The target is an octanoyltransferase from Pseudomonadota.

Target sequence: MNKTAIIRNIGKIDYLECWQAMKDFTEARGESTSDEFWLVEHDPVFTLGLAGKEEHILVKNHGIPIVRTDRGGQVTYHGPGQIVIYLMVDLKRAQLSIRDFVTTIENAVIDYLATNFNIAAYGDRAAPGVYVNQKKIASLGLKIRKGCSYHGLSFNFSMNKLHFSYINPCGYSGLEVVNLSELSNVNYFDDFMKHSQLIAETINKHIYMDKI

Starting binder sequence: MEVTKDGITVKLTYDEELGSYLVEVFDKDGNEISEEEIPELSFLNLVSLDKDSEFVEDIADDDVDMVTEILKRQ

Predicted complex (target, then binder):
Amino acid sequence: MNKTAIIRNIGKIDYLECWQAMKDFTEARGESTSDEFWLVEHDPVFTLGLAGKEEHILVKNHGIPIVRTDRGGQVTYHGPGQIVIYLMVDLKRAQLSIRDFVTTIENAVIDYLATNFNIAAYGDRAAPGVYVNQKKIASLGLKIRKGCSYHGLSFNFSMNKLHFSYINPCGYSGLEVVNLSELSNVNYFDDFMKHSQLIAETINKHIYMDKI
Amino acid sequence: MEVTKDGITVKLTYDEELGSYLVEVFDKDGNEISEEEIPELSFLNLVSLDKDSEFVEDIADDDVDMVTEILKRQ
Repeated sequence: MNKTAIIRNIGKIDYLECWQAMKDFTEARGESTSDEFWLVEHDPVFTLGLAGKEEHILVKNHGIPIVRTDRGGQVTYHGPGQIVIYLMVDLKRAQLSIRDFVTTIENAVIDYLATNFNIAAYGDRAAPGVYVNQKKIASLGLKIRKGCSYHGLSFNFSMNKLHFSYINPCGYSGLEVVNLSELSNVNYFDDFMKHSQLIAETINKHIYMDKI
Repeated sequence: MEVTKDGITVKLTYDEELGSYLVEVFDKDGNEISEEEIPELSFLNLVSLDKDSEFVEDIADDDVDMVTEILKRQ
């Protein structure tokens, strides 16, 4: 049995196309299908999870698509310079409860930041995600179907924070976000794909190899 | 779905309009404990589940344990 996920570098892909591919993968997978992490970057898009309300989109005449999705969570933004990692995991096979899955992903991102940048990050059981100095650097939203996850993680590498100002993510006015590029010397051209891979590898380690 | 442990009751009910489960939590006297009192109850806002998901009982068990742990520290 494969004990780790296959990491696939998808690259830039249309949001609706990728969402359909995730649904298709989840419907088609069987007991012997390996888990997969997809490394993705989207053109600008606002997505609404099941808890999302259109009133949380503050600016609407911007030309950026708004998509209502089947993931958990509220409204968020994806765009160039944001690392997106979609996580197709069979939770029973990984021996994870849903709550442990979320904290494992958060802990992997925290570990990645400490190890590679000496940045102290933390999670919050009351407001899930990964934070540095009270600013959100990573967000999560998931769908579980037939014991298998899809959707996943977004990590702010060097994305345009102006687009985030068009929404109230998680329903909280005044939530600040931060990019890794504001906390380190990374830049998009040299570093984006390398770090997308590194985050995914760290998640792979935490899910399948380092169970605390 | 409904799980009771150590006087704490967690009830998960599928809401057709939301397209996922609502969580209600009650103390031993039947009083509802809200997200404002225990913000960690917002966890299901991150994860959507299908109706009749086999994982609903697992979530209810986890939530009752979490609430019990939090109340013990108070």

Every structure and every binding outcome described here comes from computation, and none has been measured.

The D50E variant, set against the starting design, is predicted to be an equivalent binder of the target. In a binder loop, D50 forms salt bridges with target K143 and R145. The longer glutamate keeps the bridge to R145 and gives up the one to K143, while adding a hydrogen bond to the backbone of target K146. The trade appears even, which suggests that either acid suits this basic patch. The starting design remains the best design so far.

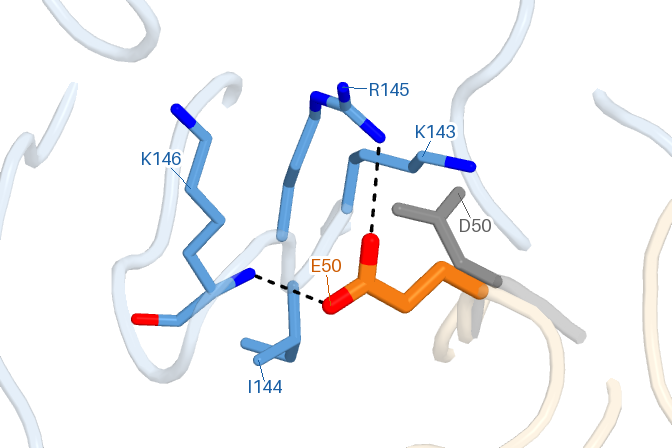
D50E beside target K143, I144, R145 and K146, with the old side chain in gray, the new one in orange and the target's residues in blue. Throughout, dashed lines are the polar contacts of just the one model drawn; the text goes by what most predictions agree on, which may be fewer bonds.

A first look at F55L suggests that it leaves predicted binding about unchanged. From its loop, binder F55 touches target L91, K92, I98, I144 and G147. The smaller leucine reaches only L91 and I98. Hydrophobic contact with those residues may supply most of what this position offers, with the ring's extra reach adding little. F55 stays.

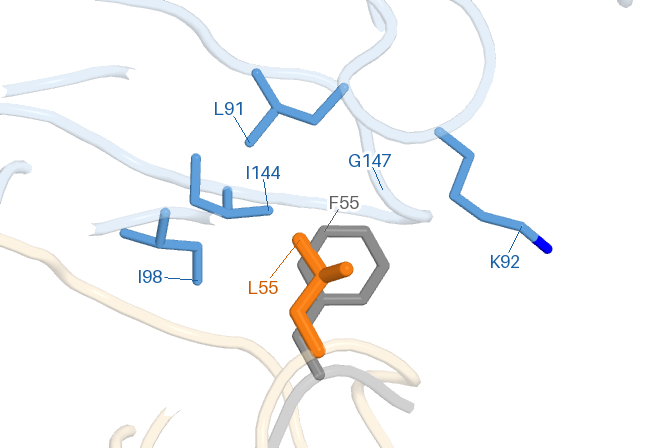
F55L with target L91, K92, I98, I144 and G147.

N45E renders the binder less potent at binding the target in the prediction. N45, in the binder's first helix, makes a backbone-to-backbone hydrogen bond with target G73. With glutamate there, no reliable bound arrangement emerges, so there are no new contacts to read. Glutamate could make the same backbone bond, so the cost presumably lies in the size or charge of its side chain. The substitution is dropped.

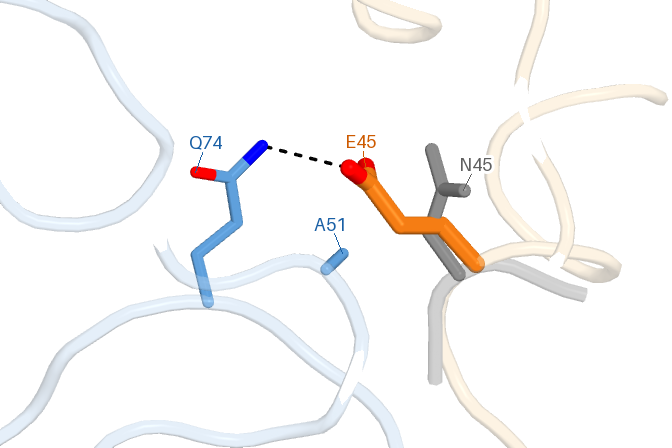
N45E near target A51 and Q74.

Set against the best design so far, the L49Q variant is a far weaker predicted binder. L49 lies on the binder's fourth strand and rests against target I144, right beside binder S48, whose backbone pairs with the target's strand. The glutamine variant cannot be placed on the target with confidence. A polar amide is probably a poor partner for isoleucine, and losing that hydrophobic contact may unsettle the neighboring strand pairing. L49 is kept.

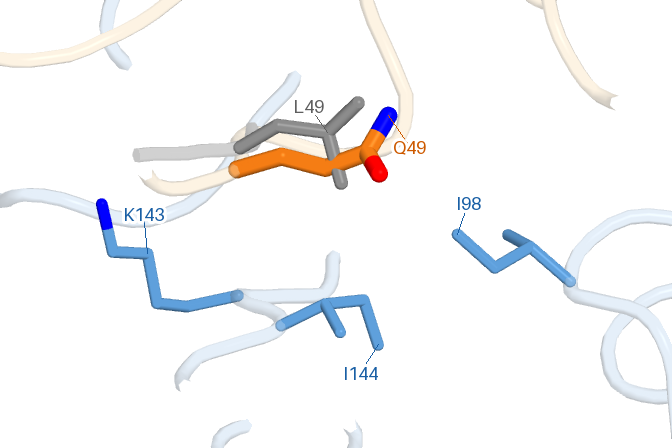
L49Q with target I98, K143 and I144.

Taken together, F43M and D50S seem to hurt predicted binding severely. Before the change, F43 in the binder's first helix lies against target I98, R99 and V102, and D50 pairs with target K143 and R145. Afterward the model finds no convincing complex. Serine removes the charge needed for those salt bridges, and methionine replaces a rigid ring with a flexible chain, but the damage cannot be assigned to either. Neither is carried forward.

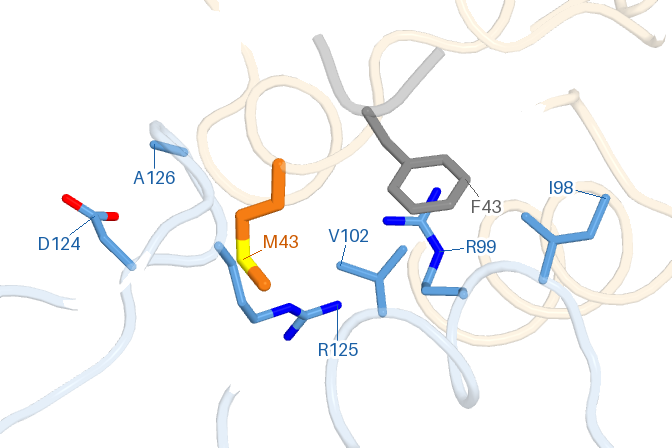
F43M, with the variant laid onto the earlier design's pose, near target I98, R99, V102, D124, R125 and A126.

R73N leaves the binder neither more nor less potent in the prediction. R73, in the binder's second helix, sits near target R125, which carries the same charge. Asparagine removes that pairing and makes no lasting contact of its own. Elsewhere, binder N45 gains contact with target A51, while binder P39 and F55 lose touch with target A126 and K92, respectively. Any repulsion between the arginines was perhaps mild, and R73 stays.

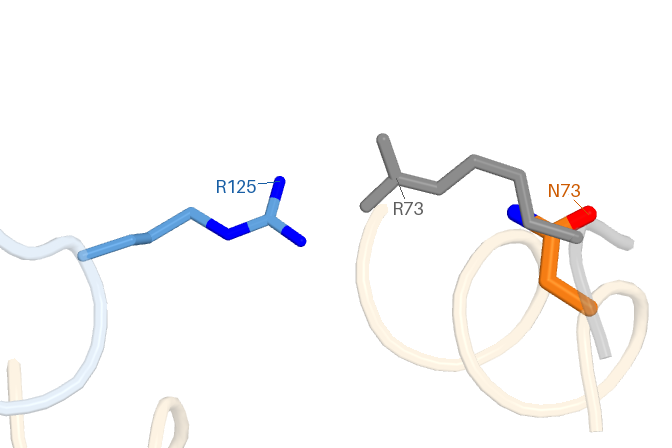
R73N near target R125.

The variant combining S20T, L46F and D50E is predicted to be a stronger binder than the best design so far. On the binder's third strand, S20 only grazes target L50, whereas threonine, with its extra methyl group, settles against it. In the loop before the fourth strand, F46 keeps leucine's contact with target P128 and its backbone bond to target L142, and also reaches A127. E50 again engages target R145 and the backbone of K146.

Because D50E is neutral alone, the added nonpolar contact at positions 20 and 46 is a plausible source of the gain, although neither substitution is isolated. All three are carried forward in the new best design so far.

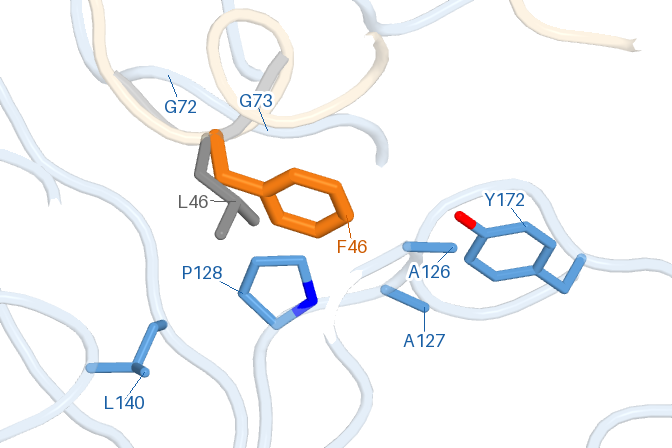
L46F among target G72, G73, A126, A127, P128, L140 and Y172.

E50R seems to hurt binding badly in the model. It removes the acid that forms a salt bridge with target R145 and a hydrogen bond with the backbone of K146, and the variant has no dependable binding position. Arginine would bring positive charge up to target K143, R145 and K146, so repulsion is a likely explanation. That fits the interchangeability of aspartate and glutamate here. E50 is retained.

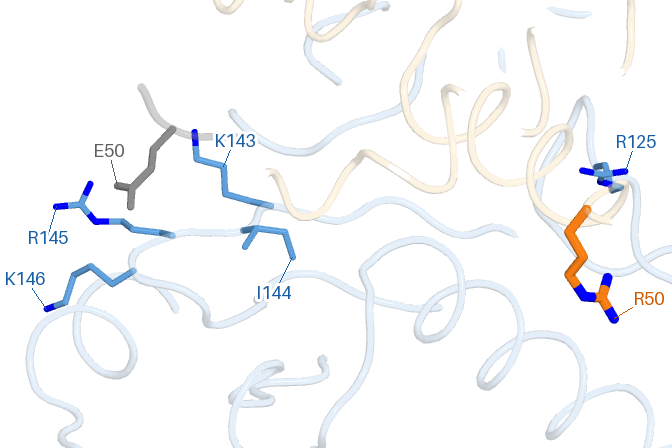
E50R, with the variant laid onto the earlier design's pose, near target R125, K143, I144, R145 and K146.

N45F is expected to render the binder less potent. Phenylalanine preserves the backbone bond with target G73 and adds contact with target A51, while binder R73 moves back near the like-charged target R125. These contacts do not clearly explain the decline. Since both glutamate and phenylalanine fare worse than asparagine, the site may prefer a small, uncharged side chain. N45 stays.

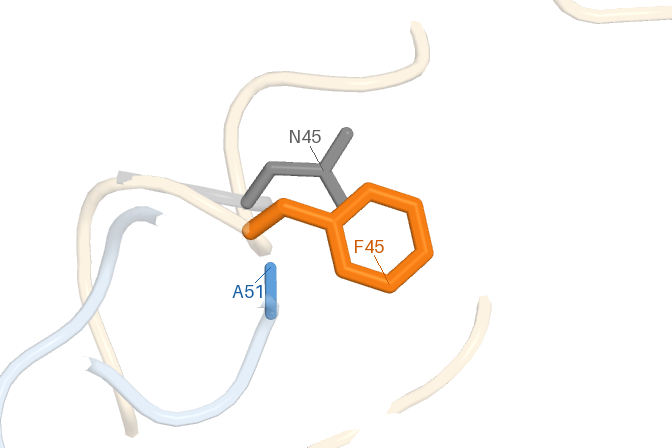
N45F beside target A51.

The L49T variant, compared with the best design so far, is a weaker binder in the prediction. Leucine's contact with target I144 disappears, and T49 instead makes a backbone hydrogen bond to target K143. Binder L18 and T20 also come away from target L50. Threonine generally suits strands, but it is shorter and more polar than leucine. Together with L49Q, this suggests that position 49 needs a hydrophobic side chain long enough to meet I144, and leucine remains.

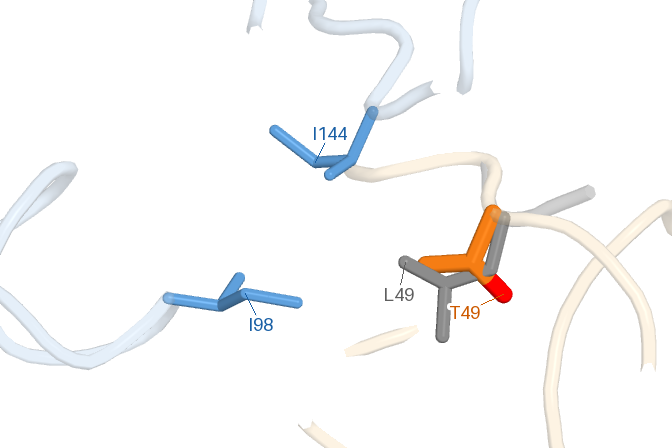
L49T with target I98 and I144.

The combination of N45E, F46I and S48A seems very harmful to predicted binding. All three sit in the binder segment that bonds to the target's backbone: N45 to G73, F46 to L142, and S48 to D70, L142 and I144. No trustworthy complex is obtained for the variant. N45E is already unfavorable alone, and losing the ring at 46 or the hydroxyl at 48 may add to the cost, though their shares are unknown. All three are discarded.

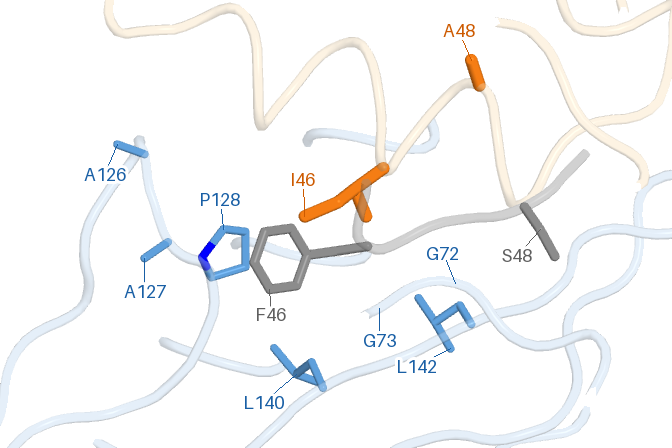
F46I and S48A, with the variant laid onto the earlier design's pose, near target G72, G73, A126, A127, P128, L140 and L142.

E40R with F46Q renders the binder far less potent, as modelled. E40, in the binder's first helix, lies against target R125, and F46 covers target A127 and P128. The variant does not settle into a credible bound position. Arginine at 40 could repel R125, and glutamine at 46 would put a polar group on a nonpolar surface. Either or both could be responsible, and neither is kept.

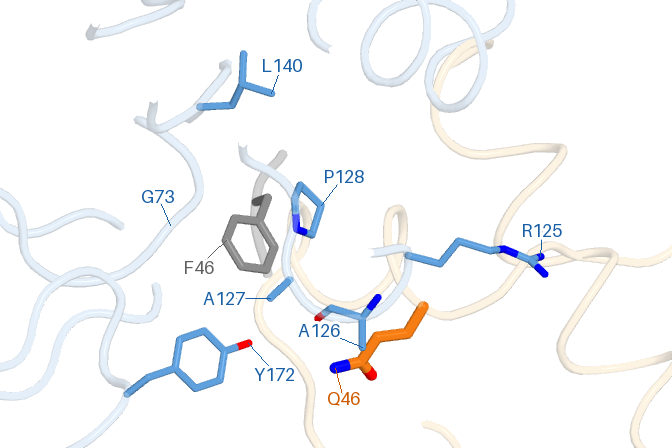
F46Q, with the variant laid onto the earlier design's pose, near target G73, R125, A126, A127, P128, L140 and Y172.

The variant carrying F46I, E54R and M66Q is predicted to be a far weaker binder than the best design so far. I46 keeps the contact with target P128 and the backbone bond to L142, but touches V102 in place of A127. In a binder loop, E54 has a salt bridge with target K92, whereas R54 finds no stable partner. In the second helix, Q66 lies against target R99 as methionine does. Reversing the charge beside K92 is a plausible culprit, but F46I appears in both this and another much weaker variant, so it may contribute too. The set is dropped.

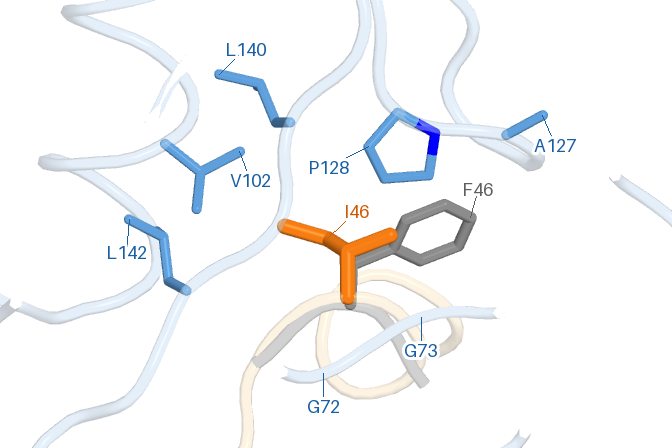
F46I among target G72, G73, V102, A127, P128, L140 and L142.

On its own, S48Q seems binding-neutral in the prediction. On the binder's fourth strand, glutamine loses serine's hydrogen bond to the backbone of target D70, but keeps the contact with target L50 and adds one with K143. Binder L49 gains target I98, while binder L18 and T20 lose target L50. The backbone pairing with target L142 and I144 survives, and it probably matters more than which of these polar side chains is present. S48 stays.

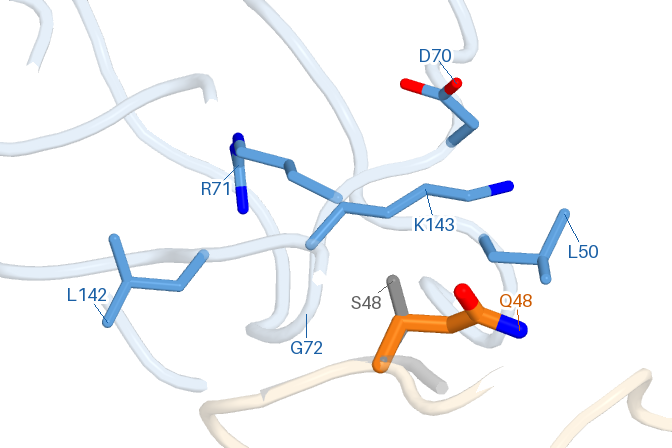
S48Q with target L50, D70, R71, G72, L142 and K143.

F43N is predicted to render the binder far more potent at binding the target. Phenylalanine lies against target I98, R99 and V102, whereas asparagine hydrogen-bonds to the backbone of target A126 and touches A127. Its neighbors change partners too. Binder E40 moves from target R125 to Y172, binder S42 gives up its bond to target A126 and meets Q74, and binder E35 gains a salt bridge with target K53. Binder F46 loses its contact with target A127.

The small polar side chain appears to let the first helix sit differently, in a position that the ring may have prevented. A hydrophobic contact that looks useful can therefore be worth less than the fit available without it. F43N joins the best design so far.

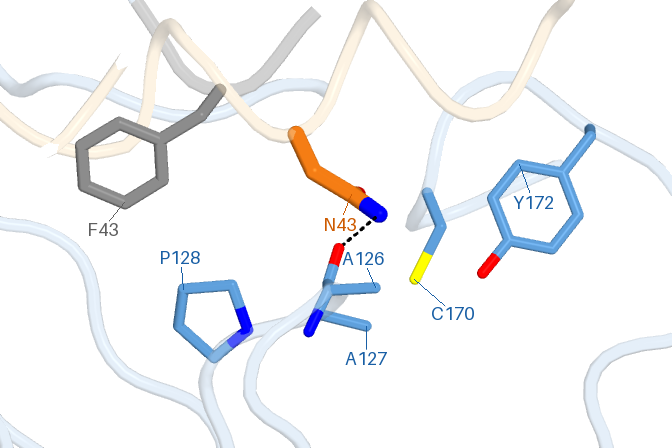
F43N, with the old binder laid onto the new pose, near target A126, A127, P128, C170 and Y172.

The variant with E32Y, E37D and E40Q, set against the best design so far, is an equivalent predicted binder. Binder loop positions 32 and 37 have no persistent target contact before or after. E40 rests against target Y172, which glutamine only brushes. Neither that contact nor the charge at 40 appears essential in this arrangement. None of the three is carried forward.

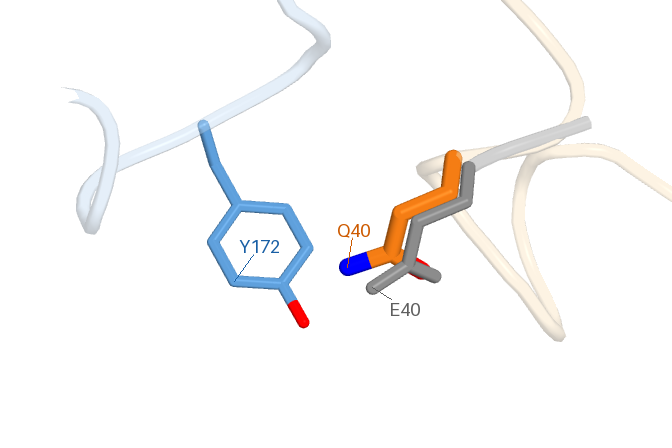
E40Q beside target Y172.

Together, I59K and D63N seem to help predicted binding. Both lie in the binder's second helix. I59 touches target I98, which lysine scarcely reaches. D63, which pairs with target R99 in the starting design, has no steady partner by this stage, and neither does N63. Binder S48 gains contact with target R71 and K143, while binder F55 loses target I144 and binder M66 loses target A126. The contacts do not readily explain the gain, and neither substitution can be credited alone. Both are kept.

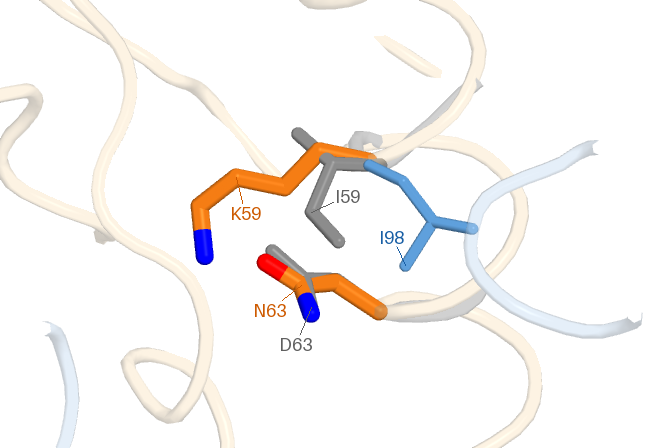
I59K and D63N with target I98.

This variant is the best overall, and it is predicted to bind far better than the starting design, with a confidently modelled interface. It carries S20T, F43N, L46F, D50E, I59K and D63N.

Final binder sequence: MEVTKDGITVKLTYDEELGTYLVEVFDKDGNEISEEEIPELSNLNFVSLEKDSEFVEDKADDNVDMVTEILKRQ

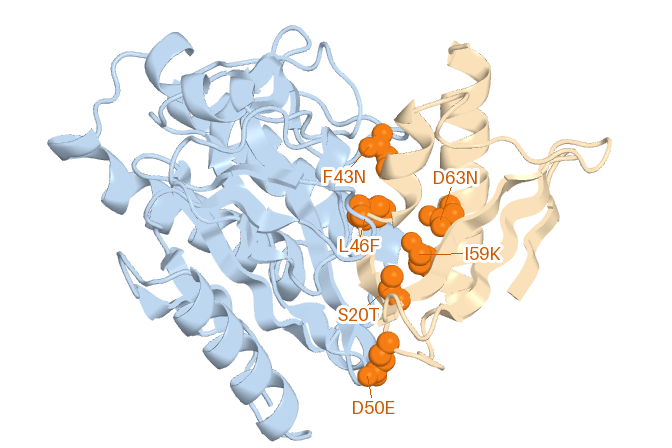
The whole final complex, with the target in pale blue, the binder in pale orange and the side chains that differ from the start as orange spheres.

The predictions favor a binder whose residues 45 to 49 lie along the target, with backbone hydrogen bonds to target G73, L142 and I144. Hydrophobic side chains support that pairing: F46 against target I98, V102 and P128, V47 against I98, L142 and I144, and L49 against I144. Nearby, binder position 55 accepts phenylalanine or leucine against target L91 and I98, and position 48 accepts serine or glutamine. In the first helix, the predictions favor asparagine at both 43 and 45, the former bonding to the backbone of target A126.

Around this core, the modelled interface pairs binder acids with the target's basic residues: E50 with R145, E54 with K92, and D62 and D65 with R99 and R125, although the last two binder positions are never varied. The predictions argue against positive charge at binder position 50 and, less certainly, at 54. They also argue against polar replacements for L49, glutamate or phenylalanine at 45, and phenylalanine at 43 where asparagine can take its place.